Q: What surface does this minibinder cover on its target, a DUF4276 family protein?

Target: MFLEILVEGGADVPTVRDILLVESTPFRIHPHQGKGKLPHKPFAPPDPKRRGRLDQLPAKLRGYVNLPPDYYVIVLVDADNDDCKVLKQELLNLYQTLGENKRPTCVLFRIAVEETESWFIADKNAIRAAFPHANLKKLPKKKPPDSIVGAWEKLADALGKNPTDCNGKDKFDWATAISPYLDLEQPQSPSLKAFVDGIARIVANNRKELFNH

Starting binder: GSVLTPEIKEAIRRAFELAKKYDKDVRVRVPVKPIGSEIPPDSPDARFNVFVYNFNEKTHEGKVLKSLENVTKDQAEEVADWVEDAQKEILGQ

A model of the two together, with the target as the first chain:
């Protein structure tokens, strides 16, 4: 089995890497230049100036049409301000529109709610392990983790950073430091749990096929 | 956290130093929390997996090269020896 994982940006690489190493499956992570938008014409060539995850998704799926049956394509996008049910349905509609002859057989769509930094702010123990001096009292305590608006800004604040002074390199460095300590056994973020469980199911089913010979 | 014994931490440090000598990005990971359990991570009954893996920082390709499954905290010297032997095997030593 091989996992092809399509993500929004560079900060997602260390996060997904450290999640996937637990599953003992070879993988490749494909970062893009942000979220983007699904193109109106999914069979048209992609705009070379629009390099976001969703801008390139129809072309990427078509490029994977001939993948072996033990290759799985995983698409991870942030919900941000979108309704995650509507976004999920748009991704499924795209997949159906491409048809069996223009898409890979094995695809998993997952949405980080609101964004992957929501996974970090949900796990105070992981933040403390990476940043012992973090002010965890600044993190929201009474809201569901995936309902917290501005997750990365709240993470920056807990780390003693002004969000307006932070950039993609800061997000990459935070993900690199925190992701090794995420609780993957009992994830506190429902969207992290969905991501981990989806990958675990894919890997488990392939292992069953290998042992049923 | 308390999950990583001094022996396991030292084995990880030696693994990174050996990988640098051979210009390979070989890494070791031990999960912070026990696998599938409510058992506290500092309990002698807590169980962990250990992974020796490769990750290419340019291509973002990753692969677990060897794993040691279902170990306990009390097996720290066995884990350290295993990590060193696994890495020597991978590096052709």
């Amino acid at each position: 089995m091989f996992l092809e994982i399509l993500v929004e940006g560079g900060a997602d690489v260390p996060t997904v890497r450290d999640i996937l190493l637990v599953e003992s499956t070879p993988f490749r992570i494909h970062p893009h230049q942000g979220k983007g938008k699904l193109p109106h014409k999914p069979f048209a060539p992609p705009d070379p100036k629009r390099r976001g995850r969703l801008d390139q998704l129809p072309a990427k799926l078509r490029g994977y049409v001939n993948l072996p049956p033990d290759y799985y394509v995983i698409v991870l996008v942030d919900a941000d301000n979108d309704d995650c049910k509507v976004l999920k349905q748009e991704l499924l509609n795209l997949y159906q529109t491409l048809g069996e002859n223009k898409r890979p057989t094995c695809v998993l769509f997952r949405i980080a709610v609101e964004e992957t930094e929501s996974w970090f702010i949900a796990d105070k123990n992981a933040i403390r392990a990476a940043f012992p001096h973090a002010n965890l009292k600044k993190l929201p305590k009474k809201k569901p983790p995936d309902s917290i608006v501005g997750a990365w800004e709240k993470l920056a604040d807990a780390l003693g950073k002004n969000p307006t002074d932070c950039n993609g390199k800061d997000k990459f460095d935070w993900a690199t430091a925190i992701s090794p300590y995420l609780d993957l056994e009992q994830p506190q973020s429902p969207s992290l749990k969905a991501f981990v469980d989806g990958i675990a199911r894919i890997v488990a089913n392939n292992r069953k096929e290998l042992f049923n010979h | 956290g308390s999950v990583l014994t001094p022996e396991i931490k030292e084995a990880i440090r030696r693994a990174f130093e050996l990988a640098k000598k051979y210009d390979k990005d070989v890494r070791v990971r031990v999960p912070v929390k026990p696998i599938g359990s409510e058992i506290p991570p500092d309990s002698p009954d807590a169980r962990f997996n250990v992974f020796v893996y490769n990750f290419n920082e340019k291509t973002h390709e990753g692969k677990v090269l060897k794993s040691l499954e279902n170990v306990t905290k009390d097996q720290a010297e066995e884990v350290a020896d295993w990590v060193e032997d696994a890495q020597k095997e991978i590096l052709g030593q």

A: It covers a strand edge and the neighboring helices. Binder His60 and Gly62 form backbone hydrogen bonds with target Ile29 and Phe27. Binder Phe51, Tyr53 and Phe55 lie along the target helix bearing Val13, Arg17, Leu21 and Val22, while the binder's first strand reaches target Pro180 and Tyr181. All structures and outcomes here are computed, with no experimental check.

Q: What does R27K do in that first strand?

A: It comes out ahead in the prediction and becomes the reference, the design to beat. Binder Arg27 sits near target Arg17, whereas lysine has no lasting contact, which may ease repulsion between positive charges. The binder also shifts, letting its Lys33 hydrogen-bond to the backbone of target Ser179 and Pro180.

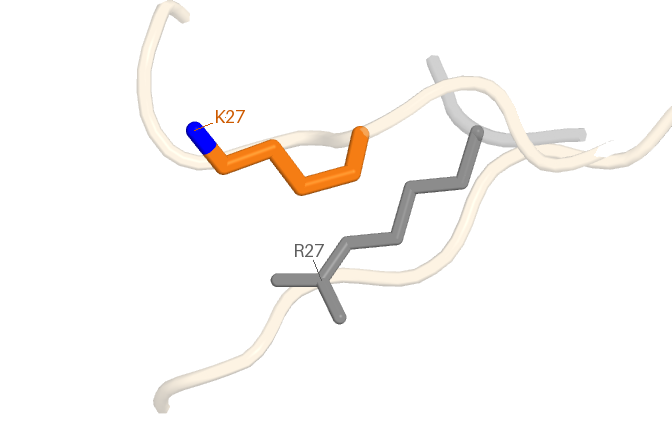
R27K, with the old side chain gray and the new orange; target residues, blue when shown, are too distant here. Dashes in these pictures mark polar contacts in a single prediction; only those that persist from model to model count as bonds in the text.

Q: And K33R, along the same strand?

A: It is predicted to weaken binding. Lysine makes those backbone bonds and rests against target Pro180 and Leu184, while arginine only grazes target Leu182 in a shifted pose. Its broader charged group may fit the site less well.

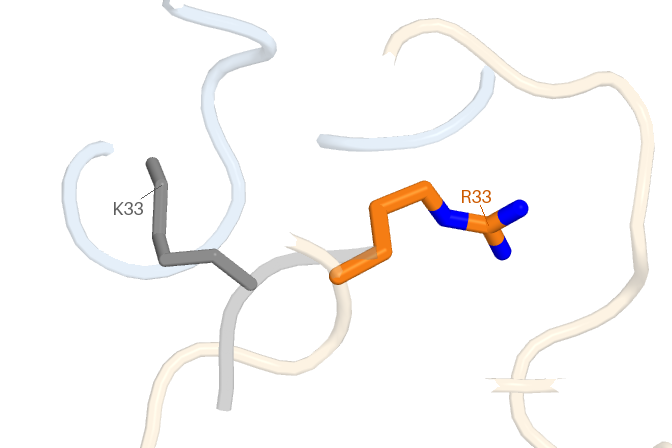
K33R, with no target residue near enough to draw.

Q: What about A19N, in the binder's first helix?

A: It comes out about level in the prediction, so the reference stays. Neither side chain keeps contact with the target.

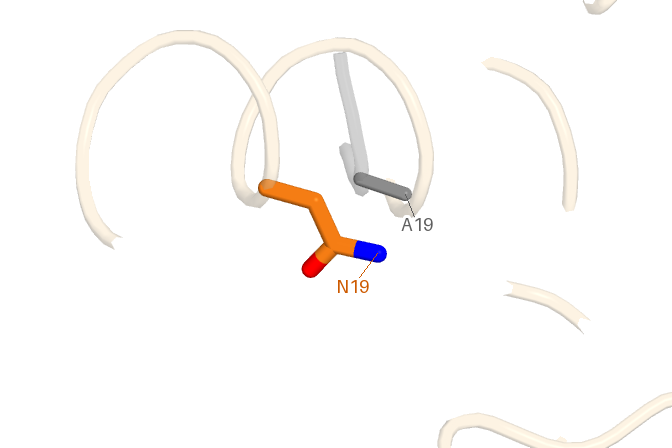
A19N, with no target residue in range.

Q: How do R29G, E38M and T59V fare together?

A: They are expected to hurt greatly. In the binder's loops, position 38 still brushes target Asn125, and position 59 keeps its backbone bond to target Arg28. Glycine removes a positive charge near target Arg17 but may loosen the first strand, and binder Tyr53 loses its hydrogen bond to that arginine. No single edit can be blamed.

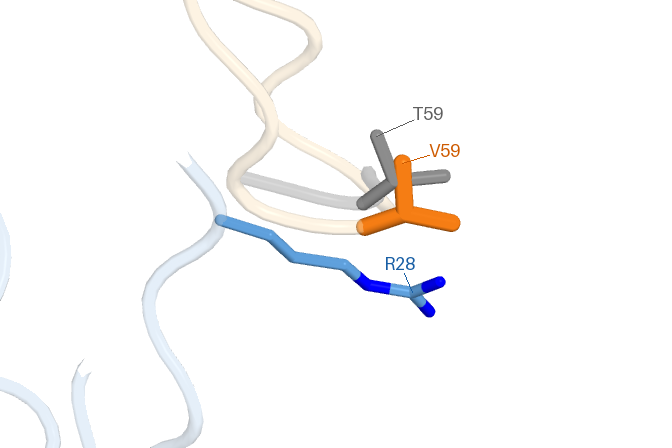
T59V beside target Arg28.

Q: What happens with H60I, in the third strand?

A: It falls far behind in the prediction. Histidine nestles against target Val13, Ile29 and Pro31, and with isoleucine the binder cannot be placed reliably. A flat ring probably suits this spot better than a branched side chain.

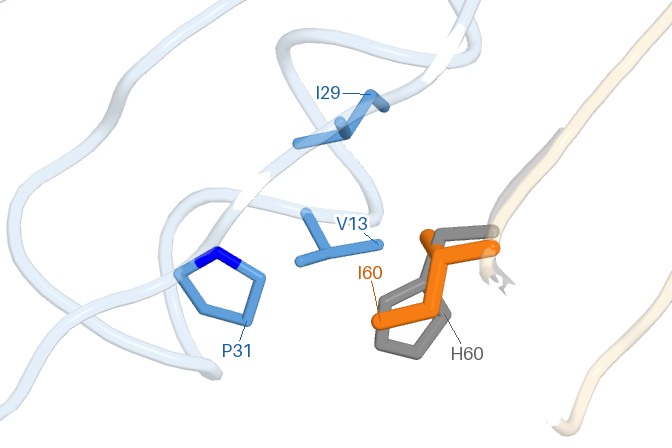
H60I among target Val13, Ile29 and Pro31.

Q: And nearby, G62Y?

A: Predicted binding weakens sharply. The backbone bond to target Phe27 survives and the new ring leans on that residue, but the binder moves, and its Lys33 loses the bond to target Ser179. Making room for the ring may disturb the wider fit.

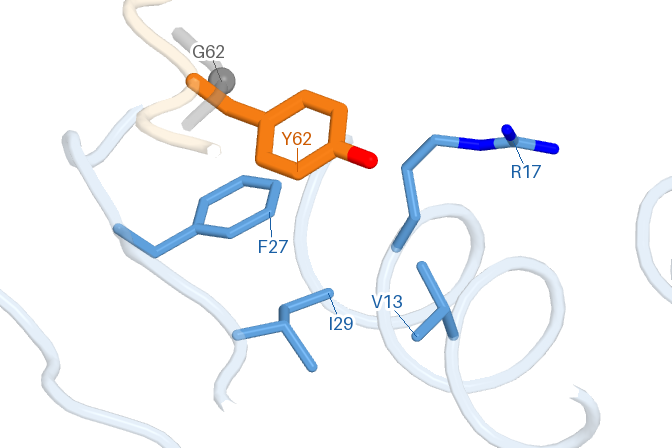
G62Y with target Val13, Arg17, Phe27 and Ile29.

Q: What about combining K33R, F55Y and K63T?

A: That lands far behind in the prediction. Binder Tyr55 touches target Arg17 and Phe27 as phenylalanine does, but Arg33 loses lysine's backbone bonds, and Thr63 only skims target Pro26, where Lys63 rests. K33R is unfavorable alone, though each edit's share here is unknown.

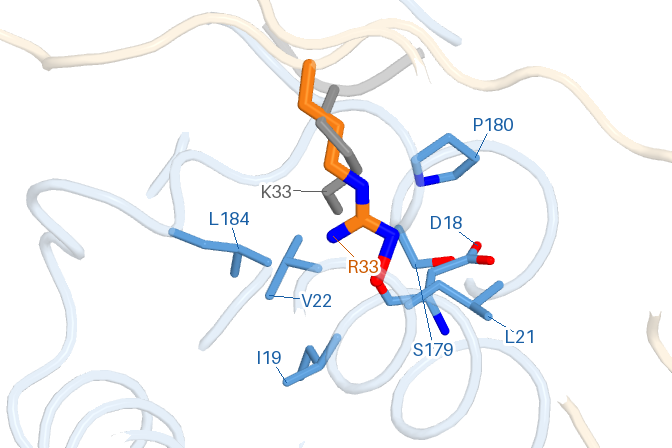
K33R near target Asp18, Val22, Pro180 and Leu184.

Q: How does K33Y do?

A: It is expected to hurt. Tyrosine holds no steady contact, giving up the bonds to target Ser179 and Pro180. As with arginine, the site seems to prefer lysine's slender chain and terminal amine.

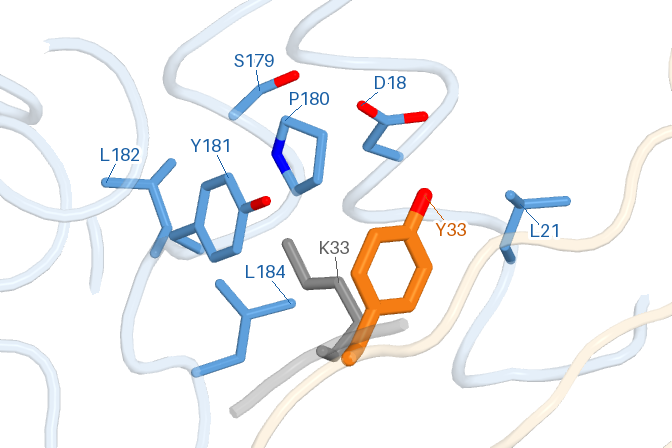
K33Y near target Ser179, Pro180 and Leu184.

Q: And K63Q, in the third strand?

A: It comes out behind in the prediction. Both side chains lie against target Pro26, so the local contact does not explain it. The pose shifts and binder Lys33 loses its backbone bonds, which may be the cost.

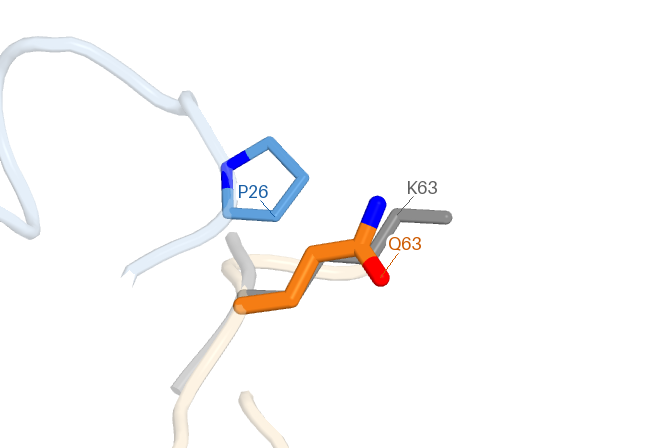
K63Q beside target Pro26.

Q: What do E38L, N49L and Y53Q do?

A: They are predicted to weaken binding greatly, leaving the binder's placement uncertain. Binder Glu38 and Asn49 hardly reach the target, whereas Tyr53, in the second strand, hydrogen-bonds to target Arg17 and covers Leu21. Losing that ring is a plausible cause, though it is not isolated.

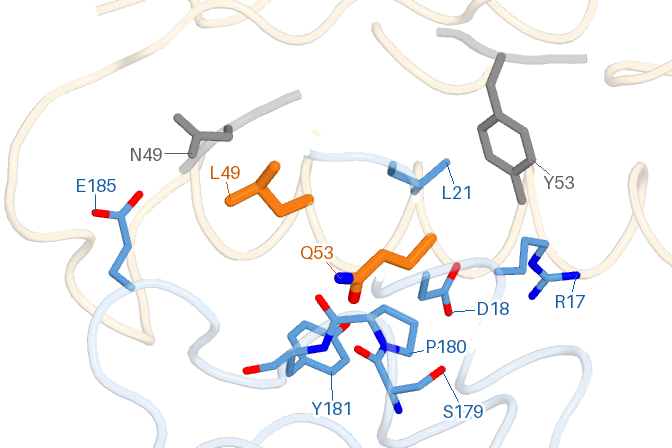
Y53Q and N49L overlaid on the reference pose, with target Arg17, Leu21 and Glu185.

Q: How about I35T, F55L and V64M?

A: These are expected to hurt badly, and no dependable pose emerges. Binder Ile35, in a loop, only grazes target Glu185, but Phe55 meets target Arg17 and Phe27, and Val64 meets target Leu21 and Ser24. Both strand positions stay hydrophobic, so shape may matter, although the effects cannot be separated.

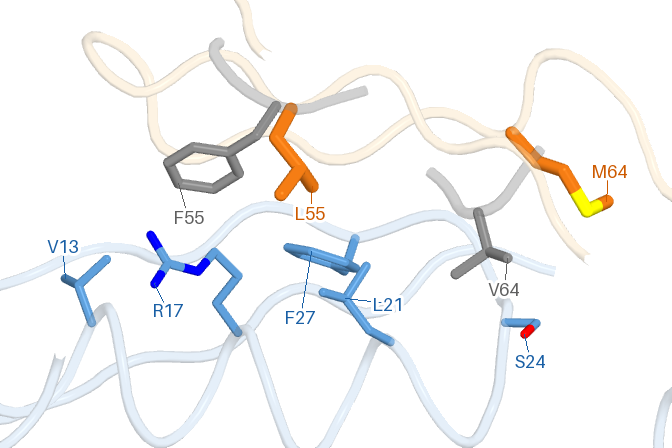
F55L and V64M with target Arg17, Leu21, Ser24 and Phe27.

Q: And R29E, G36Y and F55I?

A: Together they are predicted to strengthen binding, and all enter the reference. Binder Glu29 replaces a positive charge near target Arg17 with a negative one and touches target Leu21. Binder Ile55 also meets Leu21, in place of phenylalanine's contacts with target Arg17 and Phe27. In the loop, Tyr36 lies against target Glu185, where glycine only brushes Asp183. The pose shifts, costing binder Lys33 its backbone bonds while Tyr53 gains bonds to the backbone of target Glu23 and Thr25.

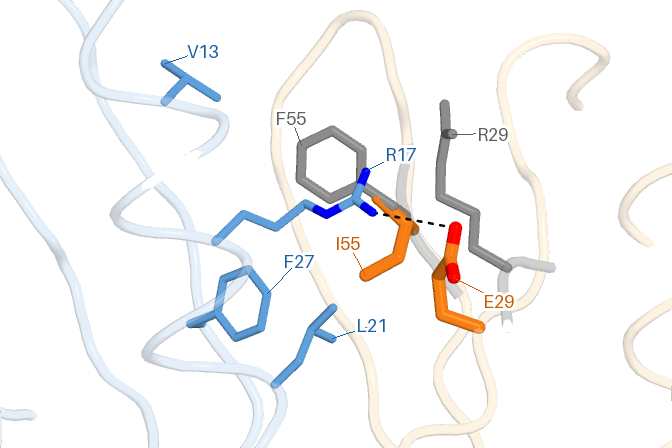
F55I and R29E with target Val13, Arg17, Leu21 and Phe27.

Q: What does the reversal Y36G do?

A: It comes out behind in the prediction, so tyrosine stays. Glycine loses the contact with target Glu185. This isolates a contribution from binder Tyr36, perhaps through added contact or a less floppy loop.

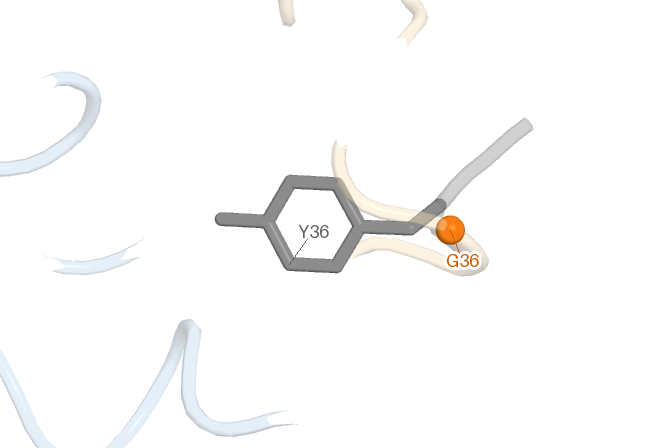
Y36G, with no target residue close enough to show.

Q: What about V26G, Y53W and E61K?

A: Predicted binding is far weaker, with no trustworthy placement. In the reference, binder Val26 has no steady target contact, Tyr53 fits against target Leu21 and Phe27, and Glu61 lies on target Arg28. A loosened first strand, an oversized ring or repulsion from that arginine could each contribute.

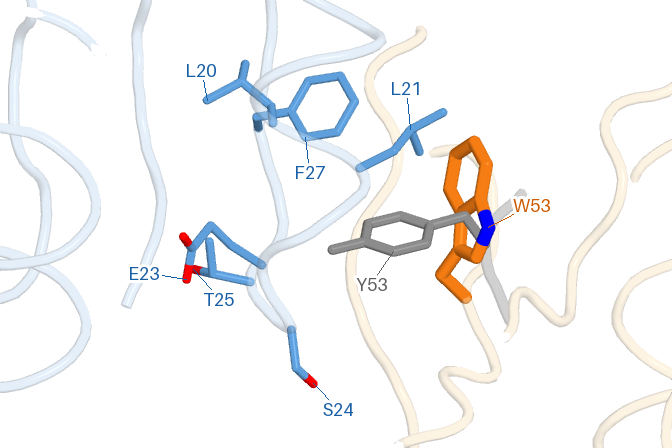
Y53W overlaid on the reference pose, with target Leu21, Glu23, Thr25 and Phe27.

Q: And K33I?

A: It is expected to hurt severely, and the pose becomes uncertain. In this reference lysine only brushes target Val22, Glu23 and Glu185, so its contacts do not explain so large a drop. Its charge may suit those acidic neighbors.

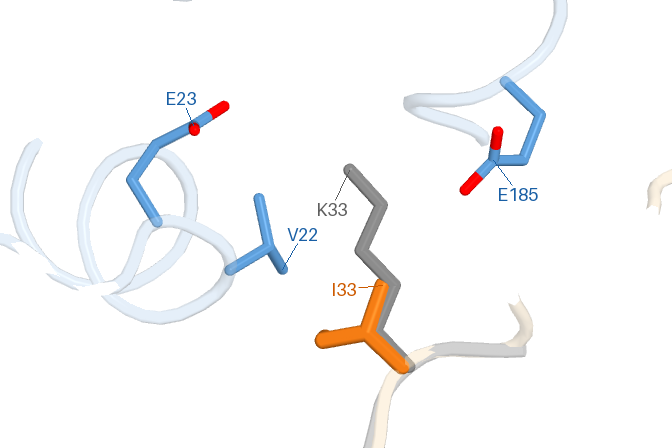
K33I overlaid on the reference pose, with target Val22, Glu23 and Glu185.

Q: How does P31L fare, in the binder's first strand?

A: It is expected to help and joins the reference. Proline touches target Leu21, while leucine also reaches Asp18 and Pro180, plausibly filling the space between the helices. The pose shifts: binder Glu29 leaves target Leu21, and binder Lys33 bonds to the backbone of target Pro180 and Leu182.

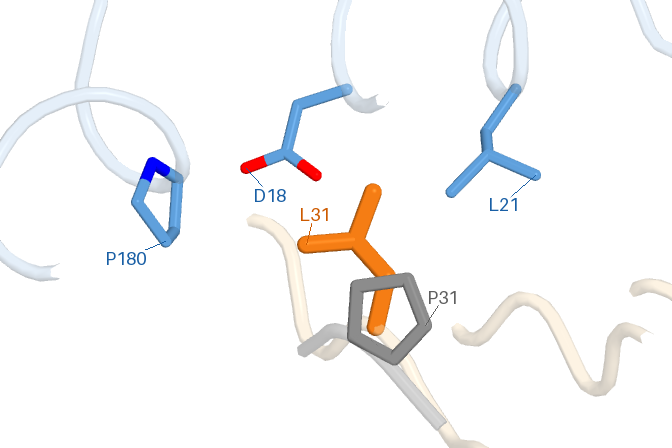
P31L with target Asp18, Leu21 and Pro180.

Q: Which design is best overall?

A: The one carrying R27K, R29E, P31L, G36Y and F55I. It comes out far ahead of the start in the prediction, with a confidently modelled interface.

Its sequence: GSVLTPEIKEAIRRAFELAKKYDKDVKVEVLVKPIYSEIPPDSPDARFNVFVYNINEKTHEGKVLKSLENVTKDQAEEVADWVEDAQKEILGQ

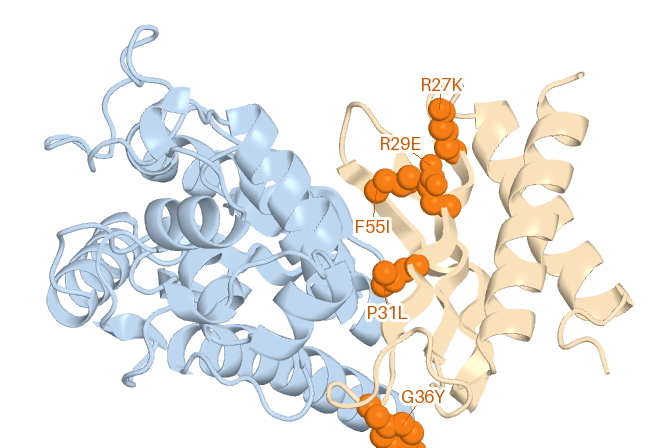
The final complex, with the target pale blue, the binder pale orange and side chains that differ from the start as orange spheres.

Q: What does this target want from a binder?

A: The predictions favor a strand paired with target Phe27 and Ile29, with histidine at binder position 60 and glycine at 62. They favor hydrophobic cover for target Leu21 from binder Leu31, Phe51, Tyr53 and Val64, with Ile55 against target Phe27. Lysine is preferred at binder position 33, where it can reach the target backbone around Pro180, as are tyrosine at 36 and lysine at 63.

They disfavor a bulky ring at binder position 62, isoleucine at 60, and arginine, tyrosine or isoleucine at 33. Keeping binder arginines away from target Arg17 and retaining binder Tyr53 also look favorable, though the first rests partly, and the second wholly, on combined edits.